The binder covers a surface of a polymerase nucleotidyl transferase domain-containing protein made up of a short strand, the loops beside it and a neighboring helix. Aromatic and aliphatic side chains lie here among charged ones.

Target sequence: MDERVREIIKRIVEEADPDKVILFGSRAKGEGTKWSDYDICVLKSDRVKRNELEKRIYLKLFGIGVPVDIIVETMDRFEELKGNKFLIYHEIARYGRTIYEK

Starting minibinder, 70 residues long: PPVRVRRSYSGATVVVVRFPGGEERVFNFPKADPDDPEYQRHLRRIEAAENMSPEEAVAELERIARELAQ

Here is the predicted structure of the unmutated complex.
């Protein structure tokens, strides 16, 4: 596992106590370069204030040294939306790689 | 330019500061909440960093990050 991914997971888990974390986007598809974002979907079973949790995660990742892109969603909403090919959740479900699961 | 500001896929703001020796610093800021006028002011400050020297930009971006953490 990429050492940078390991550190990102550690900080997200400390801040958010997520149920699942999924890497998606070009890095998950093996198409990323060293300049590509780490695109991360953070899933929680309980309802949360997603914008507030996203902010806290960005602050926790301060100094990580790479571009990151964080999306917080509930497990229920993710399951509901993943079939819609016009939404990012379809890409996450199809090409994402689970990098942490409780 | 030595300071580049861009939007990520989710709408967050990424700033890359490149120093003359090739060193880079990366700042990741959450997406703007349209109902939060304080963050809109921070976003304008973040975007203005494109016009700064690398040293000035890092100092300003670090101040903004500390303010957002409060």
């Amino acid at each position: 596992m990429d050492e940078r991914v390991r550190e990102i997971i550690k900080r997200i888990v400390e801040e958010a106590d997520p149920d699942k974390v999924i890497l998606f986007g070009s890095r998950a598809k093996g198409e990323g370069t060293k300049w590509s974002d780490y695109d991360i979907c953070v899933l929680k079973s309980d309802r949360v204030k997603r914008n507030e949790l996203e902010k806290r995660i960005y602050l926790k990742l301060f100094g990580i040294g790479v571009p990151v892109d964080i999306i917080v969603e509930t497990m229920d909403r993710f399951e509901e939306l993943k079939g819609n090919k016009f939404l990012i959740y379809h890409e996450i479900a199809r090409y994402g790689r689970t990098i942490y699961e409780k | 330019p030595p300071v580049r500001v861009r939007r990520s896929y989710s709408g967050a703001t990424v700033v890359v500061v490149r120093f003359p020796g090739g060193e880079e610093r990366v700042f990741n800021f959450p997406k703007a909440d349209p109902d939060d006028p304080e963050y809109q002011r921070h976003l304008r400050r973040i975007e203005a960093a494109e016009n700064m020297s690398p040293e000035e930009a890092v100092a300003e971006l670090e101040r903004i990050a500390r303010e957002l953490a409060q």

All effects on binding described here are predicted by computation, and none has been measured. Each mutant is compared with the parent sequence, the best design up to that point. Substituted residues always belong to the binder, and the partners they touch belong to the target.

The first mutant is V26->Y + N28->I + L68->Q. On the binder's third strand, V26 rests on target G65, V66 and P67, while N28 hydrogen-bonds to the backbone of V66 and V68. Helical L68 grazes K55 and L59. The combination is computed to be strongly unfavorable. No reliable pose emerges, perhaps partly because isoleucine's side chain cannot form hydrogen bonds.

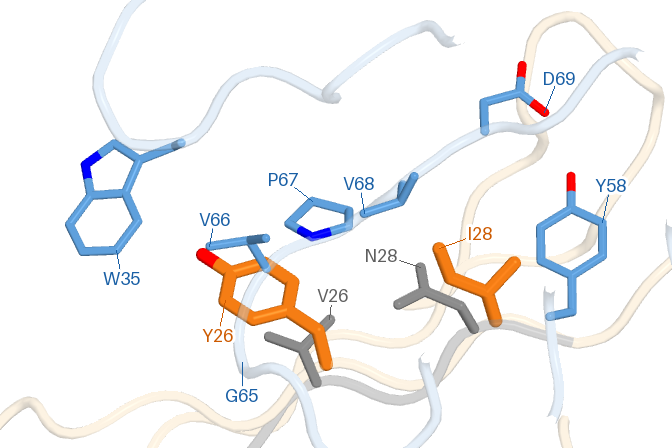
N28->I and V26->Y near target Y58 and G65 through D69, with old side chains gray, new ones orange and target residues blue. The close-ups each come from a single predicted structure, whose polar contacts are dashed; some don't hold up in repeat predictions, and the text doesn't count them.

In P30->A + K31->E + A69->I, the original loop proline lies against target K55 and Y58, the lysine forms a salt bridge with E54, and the alanine brushes L59. This mutant is far inferior by the score. Its placement is uncertain, but a glutamate facing E54 would plausibly turn attraction into repulsion.

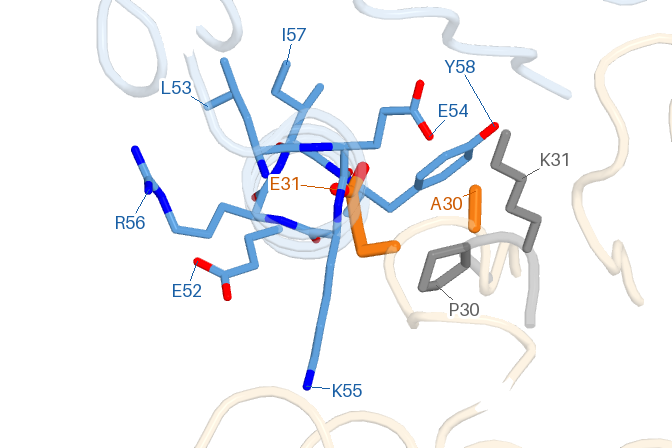
P30->A and K31->E, overlaid on the parent pose, near target E54, K55 and Y58.

Next comes S8->E + E24->A + L68->I. S8, on the first strand, hydrogen-bonds to target D69, E24 leans on W35, and L68 skims the target helix. The modelled interface deteriorates sharply. A24 and I68 keep similar contacts, but E8 loses the hydrogen bond and brings negative charge close to target D37 and D69, the likeliest cost.

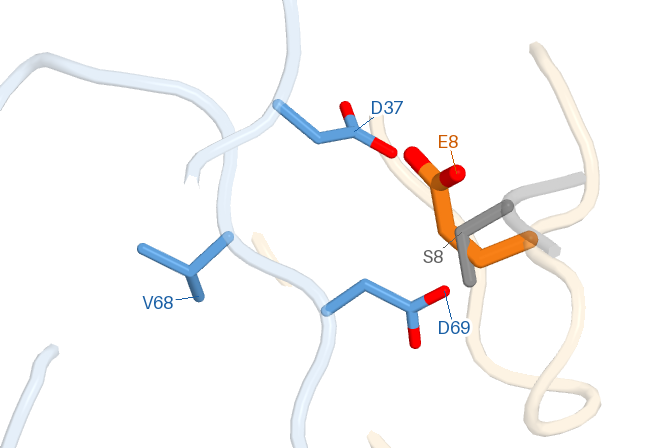
S8->E beside target D37, V68 and D69.

E24->F + F29->I + K31->M changes the residues that meet target W35, Y58 (only faintly) and E54, respectively. By the score, it is much inferior to the parent sequence. The binder finds no dependable position. Uncharged methionine cannot keep the salt bridge, though any of the substitutions could contribute.

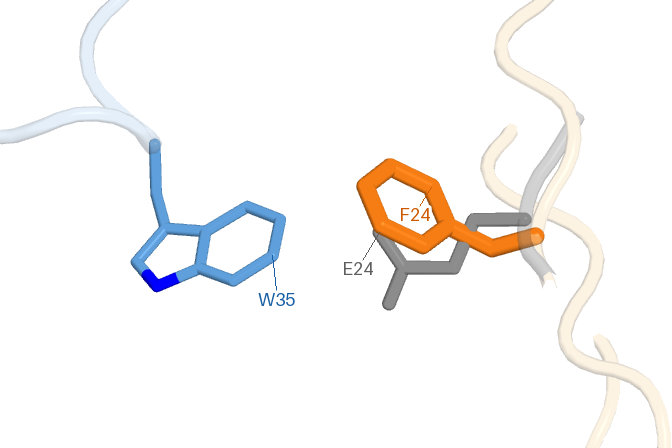
E24->F, overlaid on the parent pose, beside target W35.

N28->Q + K31->F replaces the asparagine bonded to the target backbone and the lysine paired with target E54. The pair is computed to be highly unfavorable, and the pose is unresolved. Glutamine retains the amide, but its extra methylene may spoil the hydrogen-bond geometry, while phenylalanine removes the charge.

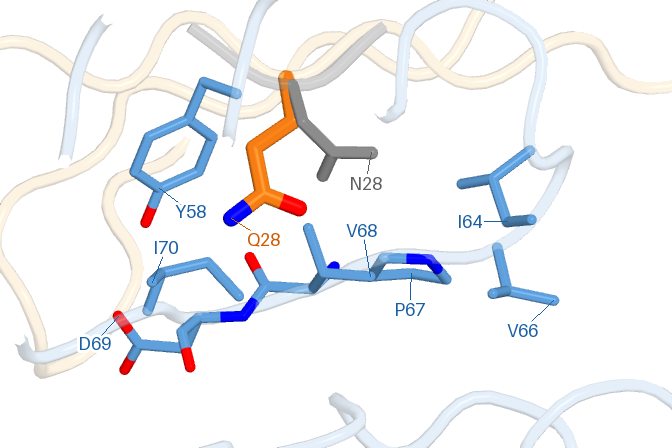
N28->Q, overlaid on the parent pose, near target Y58, V66 and V68.

With A12->K + F27->S + A65->V, the affected contacts are aromatic ones: A12, on the second strand, touches target Y58, and both F27 and A65 touch F62. The result is markedly inferior by the score. With no trustworthy pose, one can only suggest that lysine crowds a small space or that serine weakens hydrophobic packing.

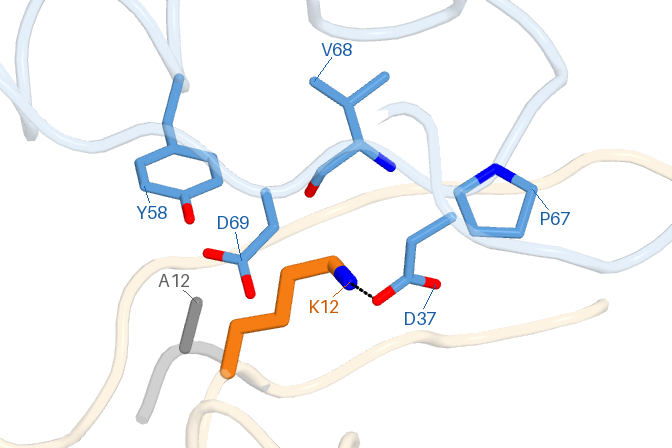
A12->K near target Y58, P67 and D69.

R6->I + F29->I exchanges an arginine that forms a salt bridge with target D37 and a phenylalanine that just reaches Y58. The modelled interface deteriorates greatly, leaving no well-defined arrangement. Loss of the charge pair is one plausible cause, and F29 might also support the binder's own fold.

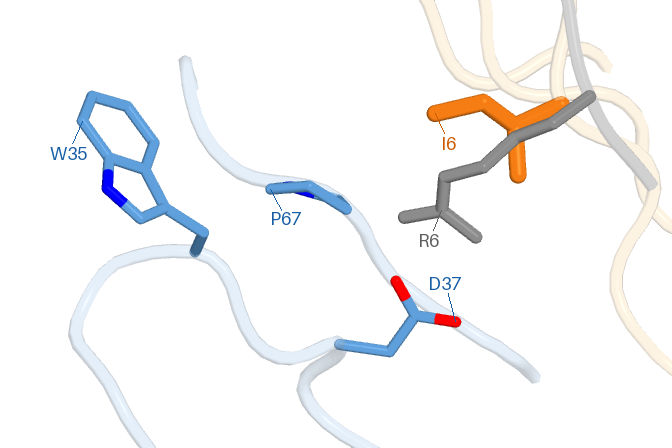
R6->I, overlaid on the parent pose, near target W35, D37 and P67.

In Y9->R + N28->Q + K31->L, the loop tyrosine lies on target I88 and makes a backbone hydrogen bond to D69. N28 holds the target backbone, and K31 pairs with E54. This set is computed to be very unfavorable. Its contacts cannot be read reliably, but it again lengthens residue 28 and neutralizes residue 31, so arginine's own effect is unknown.

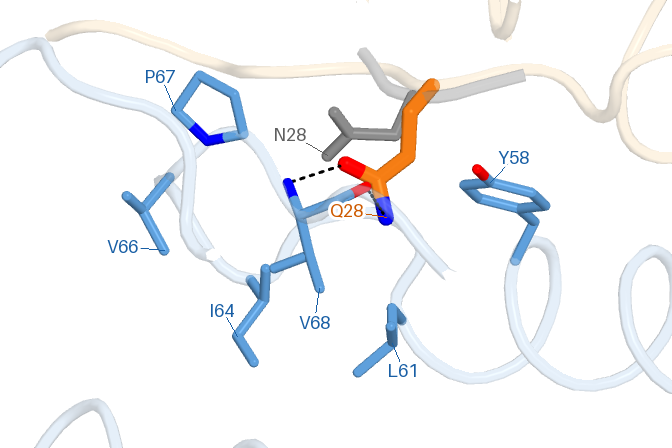
N28->Q among target Y58, V66, P67 and V68.

N28->W + F29->M alters adjacent strand residues. Besides hydrogen-bonding, N28 nestles against target Y58, P67 and V68, whereas F29 hardly meets Y58. The mutant proves far inferior by the score and has no settled pose. A bulky indole probably cannot reproduce the fit of a compact amide.

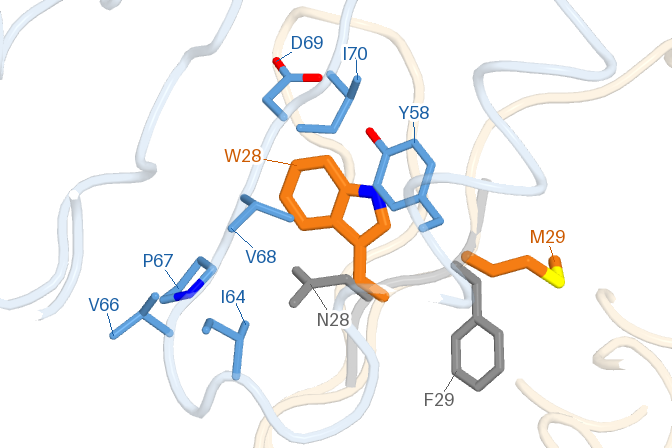
N28->W and F29->M, overlaid on the parent pose, near target Y58, P67 and V68.

N28->L + P30->W replaces the same backbone-bonding asparagine and the proline against target K55 and Y58. The modelled interface deteriorates severely. L28 still touches Y58 and V68, and W30 extends the proline's contacts to L59, but the hydrogen bonds to V66 and V68 are gone. Hydrophobic bulk apparently does not make up for leaving those backbone groups unpaired.

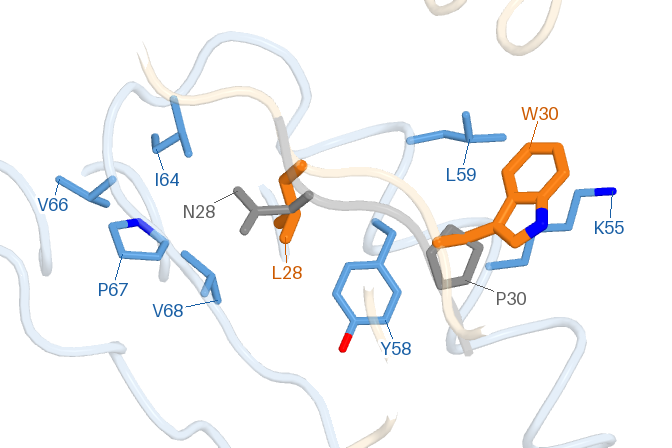
N28->L and P30->W near target K55, Y58, L59 and V68.

A65->Q + A69->W falls on the binder's second helix, where A65 touches target F62 and A69 brushes L59. It is computed to be strongly favorable and becomes the parent sequence. Both new side chains lie against F62, which binder F27 no longer contacts. Larger residues may cover this loop aromatic more fully, though neither substitution can be credited alone.

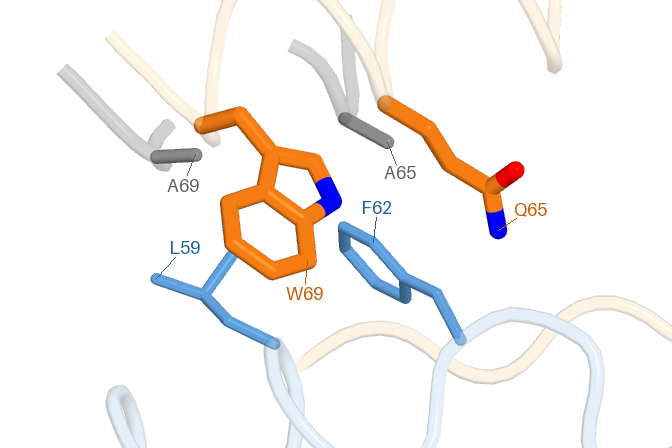
A65->Q and A69->W beside target L59 and F62.

In this parent sequence, binder D36 forms a salt bridge with target K55, and Q65 sits on F62. Changing both, D36->K + Q65->V is inferior by the score. K36 pairs with target E52 instead, V65 stays on F62, and binder F27 returns to that ring. These contacts do not readily explain the decline.

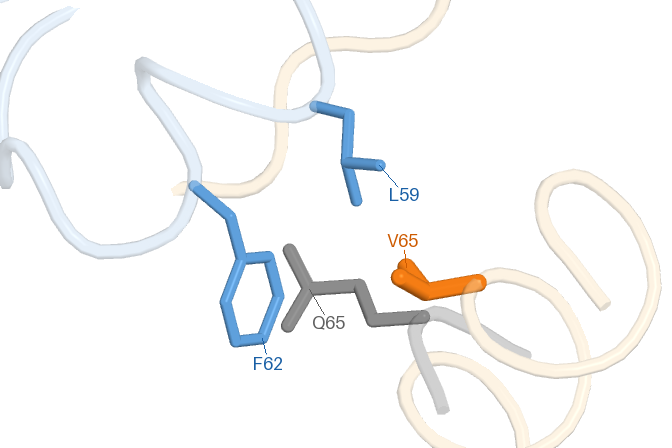
Q65->V beside target L59 and F62.

V26->Q + N28->L revisits the third strand, where V26 now touches target W35 as well as G65 through P67, and N28 keeps its hydrogen bonds to the target backbone. The change is computed to be heavily unfavorable. No credible pose remains, possibly because a nonpolar contact becomes polar just as a polar one becomes nonpolar.

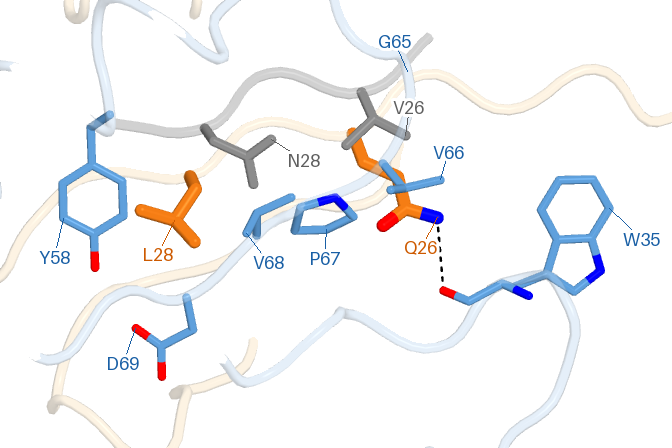
N28->L and V26->Q near target W35, Y58, V66 and P67.

F29->L + L68->D involves marginal contacts, F29 with target Y58 and L68 with L59 and F62. The modelled interface deteriorates substantially. Neither new residue holds a steady contact, and the binder loses a hydrogen bond from E24 to target W35 and the salt bridge from D36 to target K55. Such indirect losses suggest a shift in the binder's packing or seating.

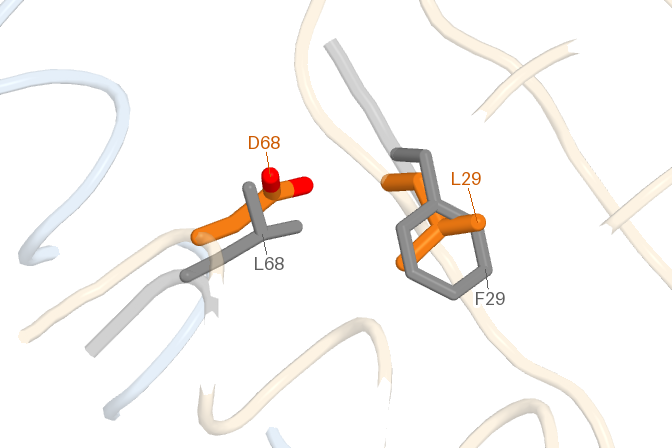
L68->D and F29->L, with the parent binder overlaid on the mutant's pose.

S10->Q + D33->G changes two loop residues. S10 hydrogen-bonds to target D69 through both backbone and side chain, and D33 forms a salt bridge with K55. By the score, the mutant is greatly inferior. Q10 touches D69 and I71 but keeps only the backbone bond, and G33 has no lasting partner. Binder Y9 also leaves target I88, and E24 loses its bond to W35, so the cost is probably shared.

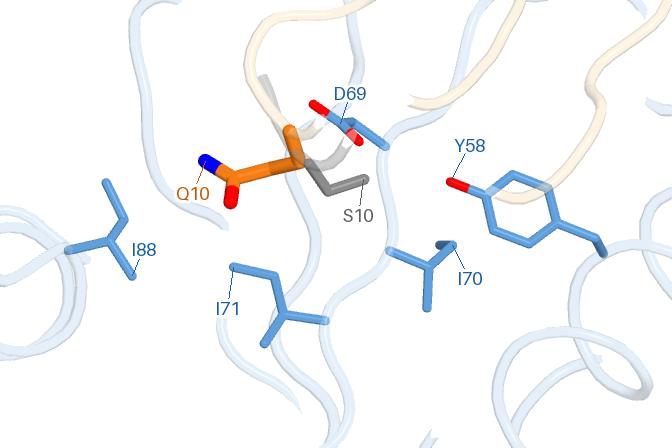
S10->Q near target D69, I71 and I88.

In S8->T + Y39->D + W69->A, the serine hydrogen-bonds to target D69, the first-helix tyrosine has no regular target contact, and the tryptophan rests on F62. The modelled interface improves, and this mutant becomes the parent sequence. T8 keeps the hydrogen bond, binder D39 grazes target K55, A69 just reaches L59, and binder D36 loses its salt bridge. The contacts leave the gain unexplained, although threonine's preference for strands may help. Tryptophan at binder position 69 appears dispensable in this background.

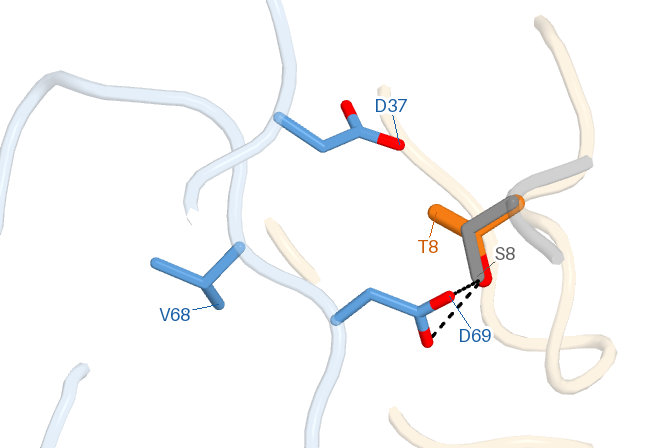
S8->T beside target D37, V68 and D69.

T8->D + V14->A + L68->R replaces the threonine bonded to target D69, a second-strand valine on P67, and a leucine that now lies against F62. It is computed to be strongly unfavorable. A14 still meets P67, but R68 leaves F62 as binder F27 regains it. D8 sits near the like charges of target D37 and D69, and binder Y9 and S10 lose their backbone bonds to D69. As with glutamate at this position, repulsion is a likely contributor.

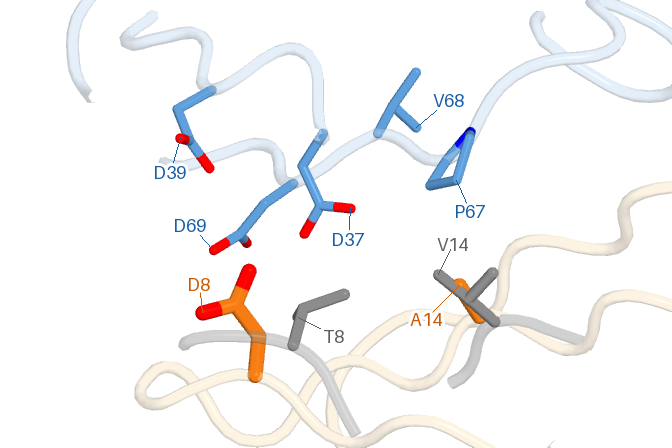
T8->D and V14->A near target D37, P67 and D69.

The best design overall is the starting sequence with S8->T + Y39->D + A65->Q. It is far superior to the start by the score, and its interface is predicted with confidence.

Final sequence: PPVRVRRTYSGATVVVVRFPGGEERVFNFPKADPDDPEDQRHLRRIEAAENMSPEEAVAELERIQRELAQ

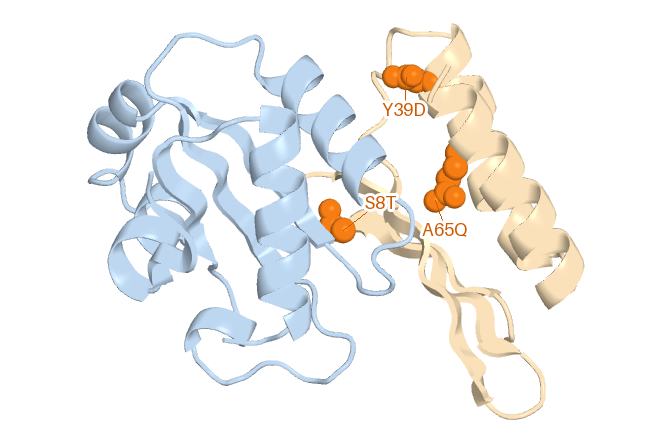
The whole final complex, with the target pale blue, the binder pale orange and side chains that differ from the start as orange spheres.

Against this target, the predictions favor a binder that satisfies polar groups precisely and surrounds them with close packing. Binder position 28 suits asparagine, whose short amide reaches the backbone of target V66 and V68, and every mutant replacing it is far inferior by the score. The acidic patch of target D37 and D69 is best met by arginine at 6 and small hydroxyl residues at 8 and 10, while lysine at 31 complements target E54.

For packing, the favored design keeps compact nonpolar residues, with A12 and P30 on target Y58 and V14 and V26 on target P67. Binder Y9 covers target I88, E24 lies against W35, and the uncharged Q65 and L68 share F62. The predictions argue against acidic residues at binder position 8, longer or hydrophobic residues at 28, loss of positive charge at 6 or 31, and charge at 68. Because every mutant combines substitutions, each of these preferences remains an inference.